# Fitting a minibinder to a MerR family regulator

The surface this binder covers is mostly helical, a mix of leucines and aromatic rings with several arginines and a few stretches of loop. It belongs to a MerR family transcriptional regulator from Limisphaerales, and the binder is a small protein of 64 residues in three helices.

Target sequence: MTQSPCDSPLVALDGYEPGPELLHSIEAAARMTHVPRRLIALYCRHGLVAPVMDPEAGGWFFNDDGIRALRRIEHLRLMCGMNFTAIRLVLELLDEVERLQRELRFLRRR

Starting binder: NNYSKKELLSLFRRRIRRVAAERAAEGDPEEAEQEARVVEEFIEEFLDEGNVQGAVDIFEVYLQ

Here is the predicted structure of the unmutated complex.
């Protein structure tokens, strides 16, 4: 899928499901997203991106959802001019929307 | 201690700019500058909110 998650934050919420997929090192994620690795680490330390831990090698790795999250953060920062607190708030609200959408789907189930 | 917000920001900026210059000399100057500017902006925001520990946390990640 080559549709950019940077253009559609709500779409990324709708499709979030972790699963077995290629894992990217922080260096690869930096190249793929154009986010310096130190900023990626900062985002992970502050809970804006959820990295996948490699139990054998240790350290942070990123699946497709992580790459999309990094691109979303950079979109909010660069295109919307958001500061750290605003980015965190938007991401928290998007998480809450996604949670409520799951709850609605569950309640509508027959 | 009772450092003002401006004094704290100046201390962070001095260290960040020294590190950024070293990184620029060793690698990609544009990347080093981007990292430094973003980190300084986030630190200033945390200091504006009175959250000195948040500023320190950002700074420590930047140094790694």
């Amino acid at each position: 899928m080559t549709q950019s998650p940077c253009d559609s934050p709500l779409v990324a919420l709708d499709g979030y499901e972790p699963g077995p997929e290629l894992l990217h090192s922080i260096e690869a994620a930096a190249r793929m997203t154009h986010v310096p690795r130190r900023l990626i680490a900062l985002y992970c330390r502050h809970g804006l991106v959820a990295p996948v831990m490699d139990p054998e090698a240790g350290g942070w790795f990123f699946n497709d959802d992580g790459i999309r999250a990094l691109r979303r953060i950079e979109h909010l920062r660069l295109m919307c001019g958001m500061n750290f607190t605003a980015i965190r708030l938007v991401l928290e609200l998007l998480d809450e929307v996604e949670r409520l959408q799951r709850e609605l789907r569950f309640l509508r189930r027959r | 201690n009772n450092y003002s917000k401006k004094e704290l920001l100046s201390l962070f900026r001095r260290r960040i700019r020294r590190v950024a210059a070293e990184r620029a000399a060793e690698g990609d100057p544009e990347e080093a500058e981007q990292e430094a500017r973003v980190v300084e902006e986030f630190i200033e925001e945390f200091l504006d909110e009175g959250n000195v520990q948040g500023a320190v946390d950002i700074f420590e990640v930047y140094l790694q």

All structures and outcomes here come from computation, with nothing measured at the bench.

At the start, the binder's second helix makes most of the contact. Its E31, Q34 and E35 surround target P36, its F42 rests against target L42, Y43 and F84, and its E45 and E49 hydrogen bond to target T85. The third helix lies by target R45 and H46. Each mutant is made from the running best and compared with it.

## The hydrophobic patch and its rim

The first mutant combines E31L, F42H and Q64L, and it comes out far behind in the prediction. The model cannot place it reliably on the target. Histidine is smaller and more polar than phenylalanine, so it may suit the patch of target L42, Y43 and F84 poorly, though replacing the binder's E31 beside target P36 could also matter.

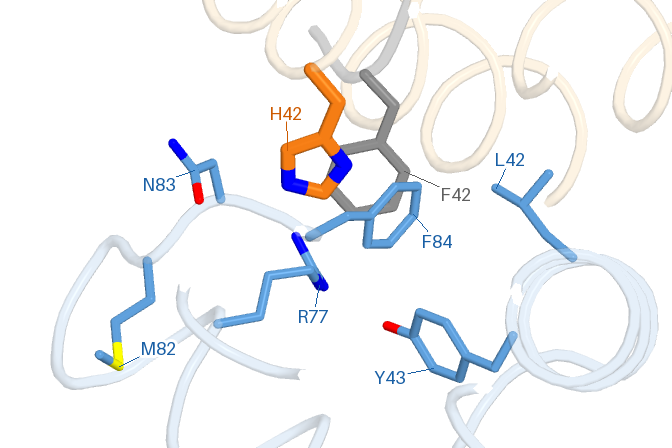
F42H near target L42, Y43 and F84, with the old side chain in gray, the new one in orange and target residues in blue. Dashes in these pictures mark polar contacts in a single prediction; the text follows the consensus of the predictions, so the two can differ.

With F42W, D57N and V61D, predicted binding is greatly improved. The binder's W42 keeps the phenylalanine's partners and also reaches target L48. On the third helix, D61 gives up the valine's contact with target A41 and L42 but stays against target R45 and hydrogen bonds to target H46. Binder N57 only grazes that histidine, as before, and binder E35 loses its salt bridge to target R38. The larger ring and the new hydrogen bond are both plausible contributors. This mutant becomes the running best.

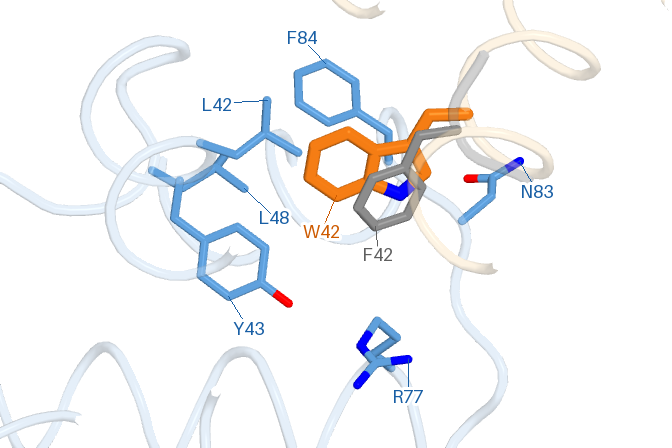
F42W among target L42, Y43, L48 and F84.

N57G, I58V and D61V together score below the running best. Both binder valines touch target L42, and binder E35 regains its salt bridge, but the hydrogen bond from position 61 to target H46 is gone. A polar partner may suit this rim better than added hydrophobic contact. Glycine at 57 could also weaken the binder's helix.

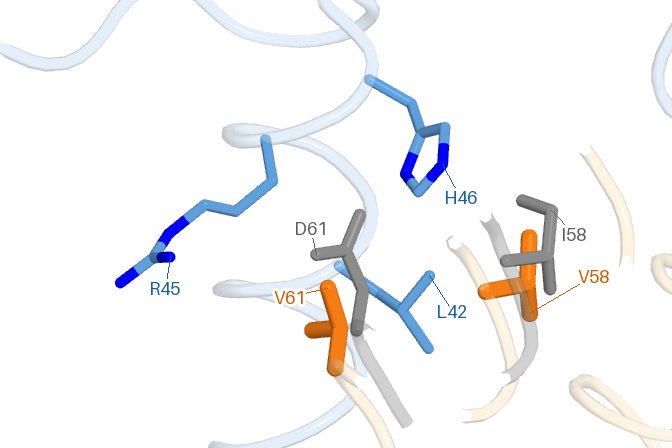
D61V and I58V beside target L42, R45 and H46.

A mutant carrying V39Y, W42E and D61G is much less likely to bind, by the model, and has no dependable docked position. W42E swaps the ring in the hydrophobic patch for a charge, while D61G removes the side chain that bonds to target H46. V39Y adds bulk where the binder only brushed target L42. Any of these could be costly.

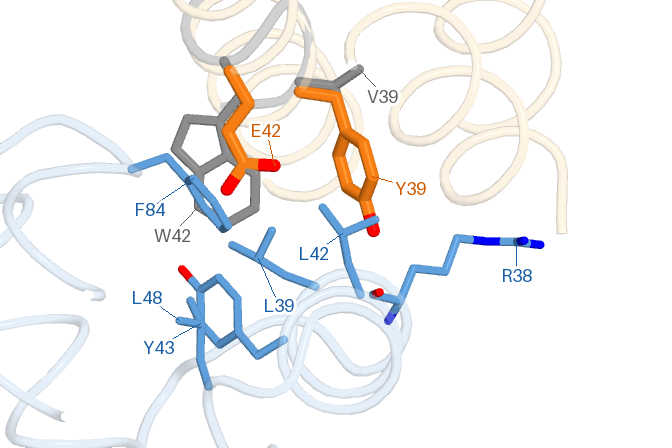
W42E and V39Y laid onto the earlier design's pose, near target L39, L42, Y43 and F84.

## Around target E74 and R77

Next come Q34R, V38E and E41A, and the mutant comes out ahead in the prediction. Binder Q34 had a hydrogen bond to target E74, and the arginine makes a salt bridge there. Binder V38 lay against target R77, and the glutamate now pairs with its charge. Both new side chains keep contact with target L39, while binder A41 hardly meets the target.

Elsewhere, binder E35 recovers its salt bridge to target R38 and W42 reaches target H46, though binder E45 loses a hydrogen bond to target N83. Matching the neighboring opposite charges of E74 and R77 is the likeliest source of the gain. All three mutations enter the running best.

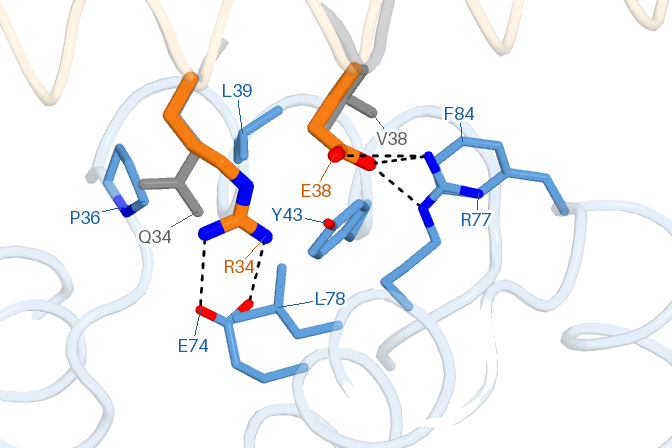
Q34R and V38E facing target L39, E74 and R77.

Predicted binding is sharply reduced by A41Q, W42L and Y62L, which leave the model unsure where the binder sits. Leucine is hydrophobic, but it is probably too small to span target L42, Y43, H46, L48 and F84 as the tryptophan does. The mutant also loses the binder tyrosine that lay against target R38, so position 42 may not be the whole story.

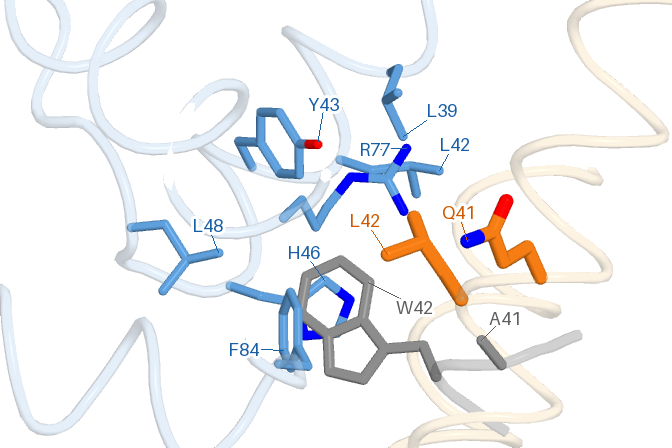
W42L and A41Q near target L42, Y43, L48, R77 and F84.

E38H, Y62W and Q64A put the design behind the running best in the prediction. The binder's H38 still touches target L39 but makes no salt bridge to target R77, which may be the main cost. Binder W62 adds contact with target L42, and the binder's last residue loses a backbone hydrogen bond with target R38.

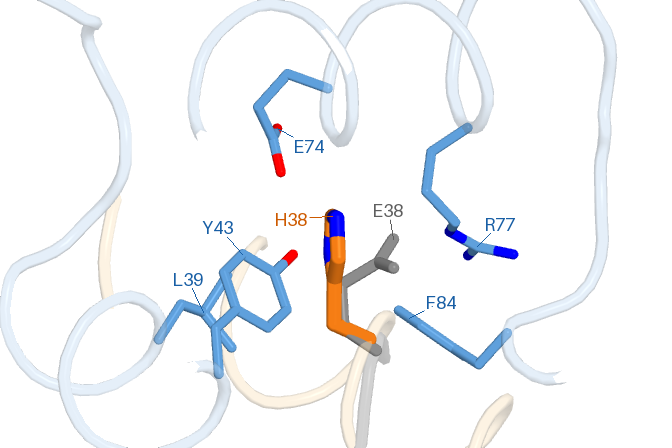
E38H near target L39, Y43 and R77.

## Target N83 to T85 and the binder's periphery

The combination of E45Y, E49A and N57K scores far below the running best, without a trustworthy model of the complex. Binder E45 had accepted hydrogen bonds from the backbone of target F84 and T85 and from the T85 side chain, which binder E49 also bonded to. A carboxylate is well suited to such a cluster of donors, and this mutant removes both glutamates.

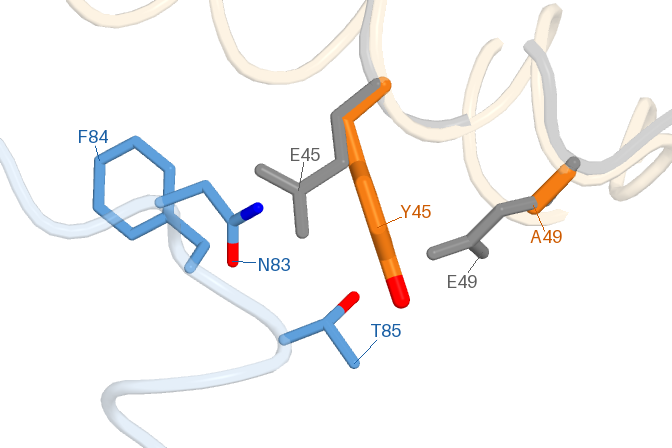
E45Y and E49A laid onto the earlier design's pose, beside target N83, F84 and T85.

When E45Y is paired with E31D and I58Y, the binder is again far less likely to bind, by the model, and its placement is uncertain. Keeping binder E49 is not enough here. The tyrosine at 45 is a shared suspect, although this mutant also alters the residues touching target P36 and H46.

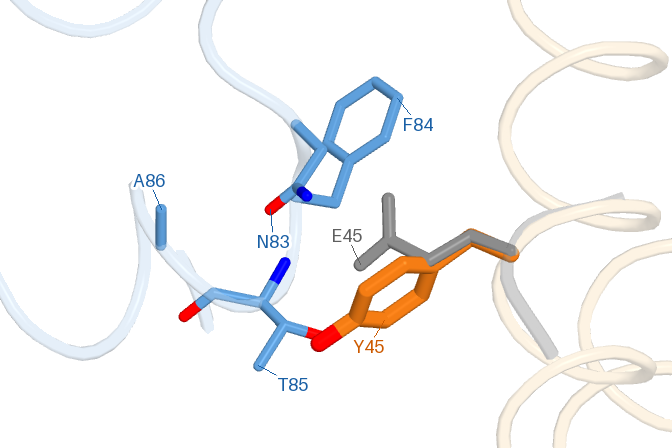
E45Y laid onto the earlier design's pose, next to target N83, F84, T85 and A86.

F12M, F59Y and Q64A give a mutant that scores above the running best. Binder positions 12 and 59 have no lasting contact with the target before or after, and A64 gives up the backbone hydrogen bond with target R38. The contacts do not explain the gain, which might arise within the binder's own fold. Q64A has now appeared in both a loss and a gain, so its own effect is unclear. The three mutations are carried forward.

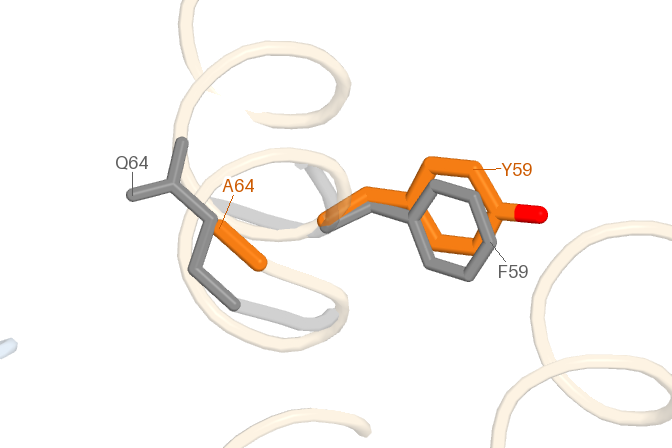
Q64A and F59Y, with no target residue close enough to be drawn.

## Across the middle of the interface

With R34H, E38Q and D61E, predicted binding is greatly reduced. The binder's H34 keeps contact with target P36 but loses target L39 and the salt bridge to E74. Binder Q38 offers target R77 a hydrogen bond in place of a charge pair. Binder E61 gains a salt bridge to target R45 but drops the hydrogen bond to H46, and binder E45 loses its hold on target F84. The new charge pair apparently cannot make up for these losses.

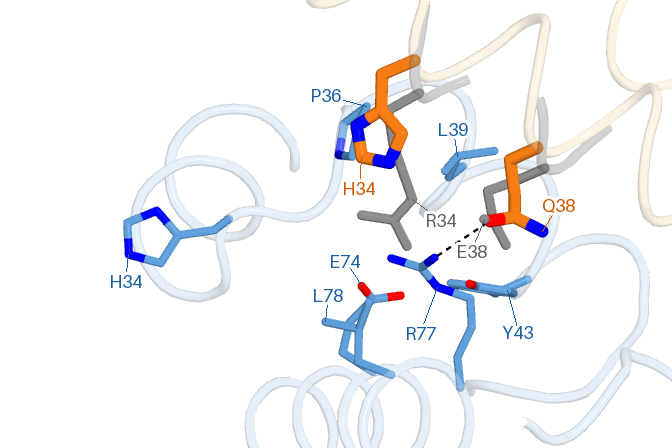
R34H and E38Q near target P36, L39, E74 and R77.

R37E, W42F and N57D also come out far behind in the prediction. The binder's phenylalanine still meets target L42, Y43 and F84 and picks up R77, but it no longer reaches H46 or L48. This fits the idea that tryptophan's extra reach matters. Binder positions 37 and 57 make little or no contact, though both become acidic, so a charge effect cannot be excluded.

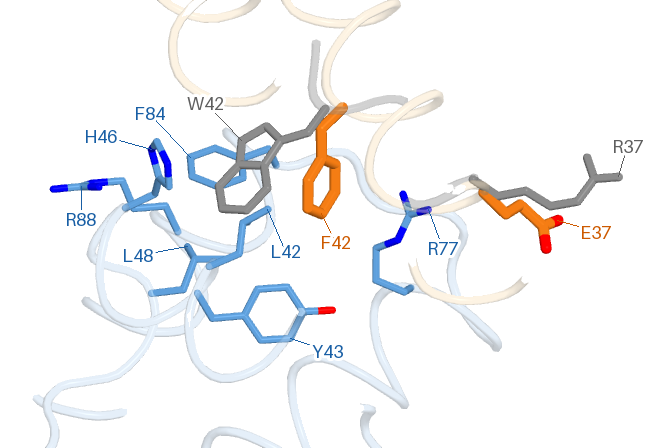
W42F and R37E with target L42, Y43, H46, L48, R77 and F84.

## The two ends of the binder's second helix

The mutant with E31I, E45V and N57S scores well below the running best, and the model finds no convincing way to dock it. Valine at binder position 45 has no side-chain atoms that can hydrogen bond to target F84 and T85. Both it and the isoleucine introduced beside target P36 are also beta-branched, which tends to be less favorable in a helix.

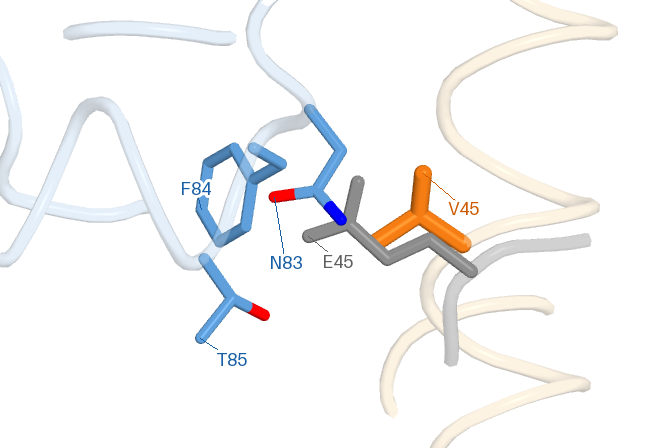
E45V beside target N83, F84 and T85.

E31Q, E35R and E45Q make binding far less likely, by the model, again with no reliable placement. Glutamine keeps the size of the binder's E45 but lacks its charge and is a weaker acceptor for the donors around target T85. E35R puts a positive charge where the binder had paired with target R38. With both changes present, it remains open whether glutamine alone would serve.

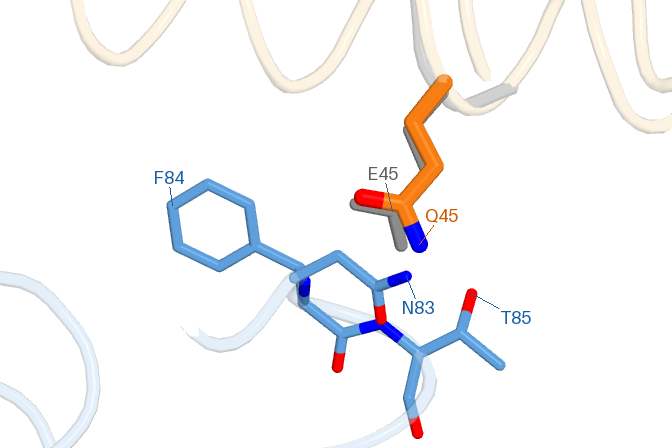
E45Q laid onto the earlier design's pose, by target N83, F84 and T85.

For R34H, E35Q and E49L, predicted binding is heavily reduced and the complex is poorly defined. The replaced binder residues had formed salt bridges to target E74 and R38 and a hydrogen bond to target T85. The helix is probably losing polar anchors at both ends at once.

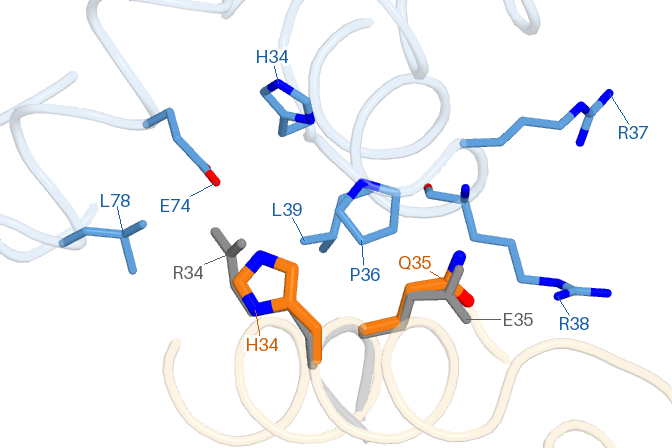
R34H and E35Q laid onto the earlier design's pose, near target P36, R38, L39 and E74.

R23K, E35Q and Y62R leave the design far behind in the prediction, this time in a different pose. Binder residues 23 and 35 had both sat against target R38. Now K23 lies by target T85, Q35 hydrogen bonds to the backbone of target G81 and N83, and binder R62 makes no lasting contact. The salt bridge from E35 may help set the binder's orientation.

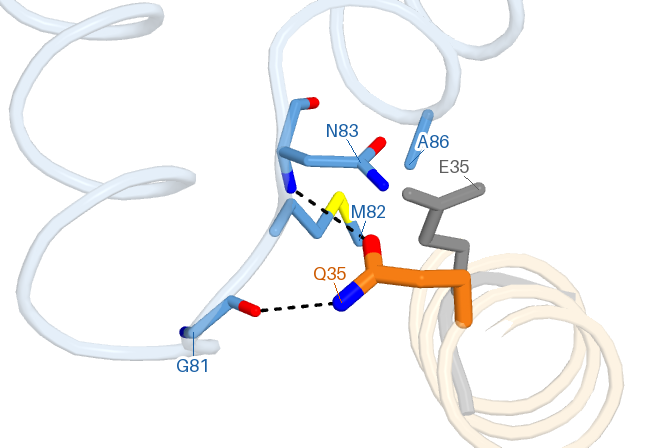
E35Q with the old binder laid onto the new pose, near target G81, M82, N83 and A86.

A mutant with E35D, E45R and E49K scores far below the running best and cannot be positioned with confidence. The shorter aspartate may struggle to reach target R38. The other two mutations reverse the charges facing target T85, replacing hydrogen bond acceptors with donors at a spot that appears to need acceptors.

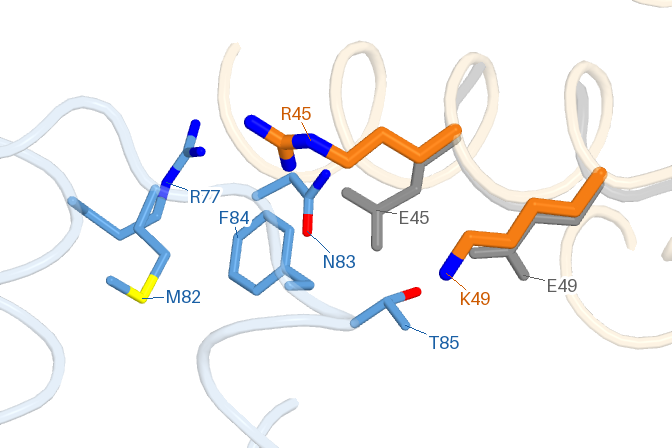
E45R and E49K laid onto the earlier design's pose, near target R77, N83, F84 and T85.

With R23E, E49P and N57Y, the design is much less likely to bind, by the model, and its docking is unresolved. Binder R23 sits close to the like charge of target R38, so a glutamate looks sensible there. However, proline removes the hydrogen bond from binder position 49 to target T85 and may distort the end of the helix, masking any benefit.

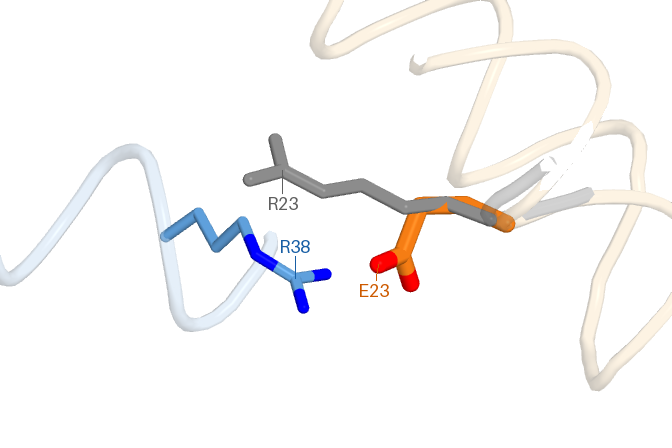
R23E laid onto the earlier design's pose, beside target R38.

## What this target wants

The best design overall carries F12M, Q34R, V38E, E41A, F42W, D57N, F59Y, V61D and Q64A. It scores far above the start, and the model is confident in its interface.

Final binder: NNYSKKELLSLMRRRIRRVAAERAAEGDPEEAEREAREVEAWIEEFLDEGNVQGAVNIYEDYLA

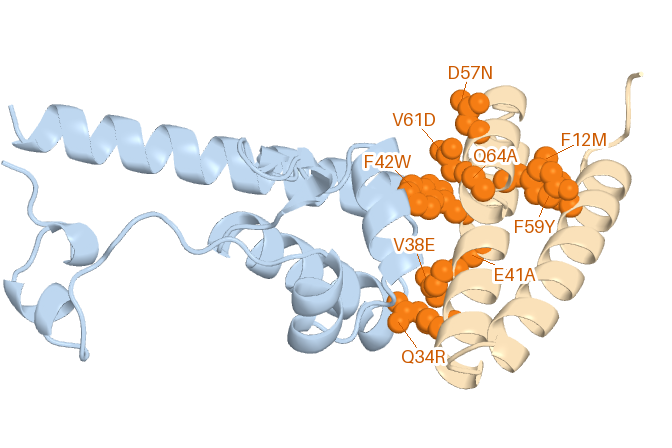
The whole final complex, with the target in pale blue, the binder in pale orange and side chains that differ from the start as orange spheres.

Because mutations always came in groups, each position's role is an inference. At the center, the predictions favor a large aromatic at binder position 42, with tryptophan covering target L42, Y43, H46, L48 and F84. Mutants with histidine, leucine or glutamate there all lack a reliable pose.

Around that ring, the predictions favor matched polar partners: binder R34 for target E74, binder E38 for target R77, binder E35 for target R38, and binder D61 for target H46. They also favor keeping binder E45 and E49 at the loop and helix turn around target T85, and binder E31 beside target P36, since every mutant that replaces one of these three loses its defined placement.

By the model, the things to avoid are shrinking the central ring, neutralizing or reversing the charges around it, and trading their hydrogen bonds and salt bridges for extra hydrophobic bulk.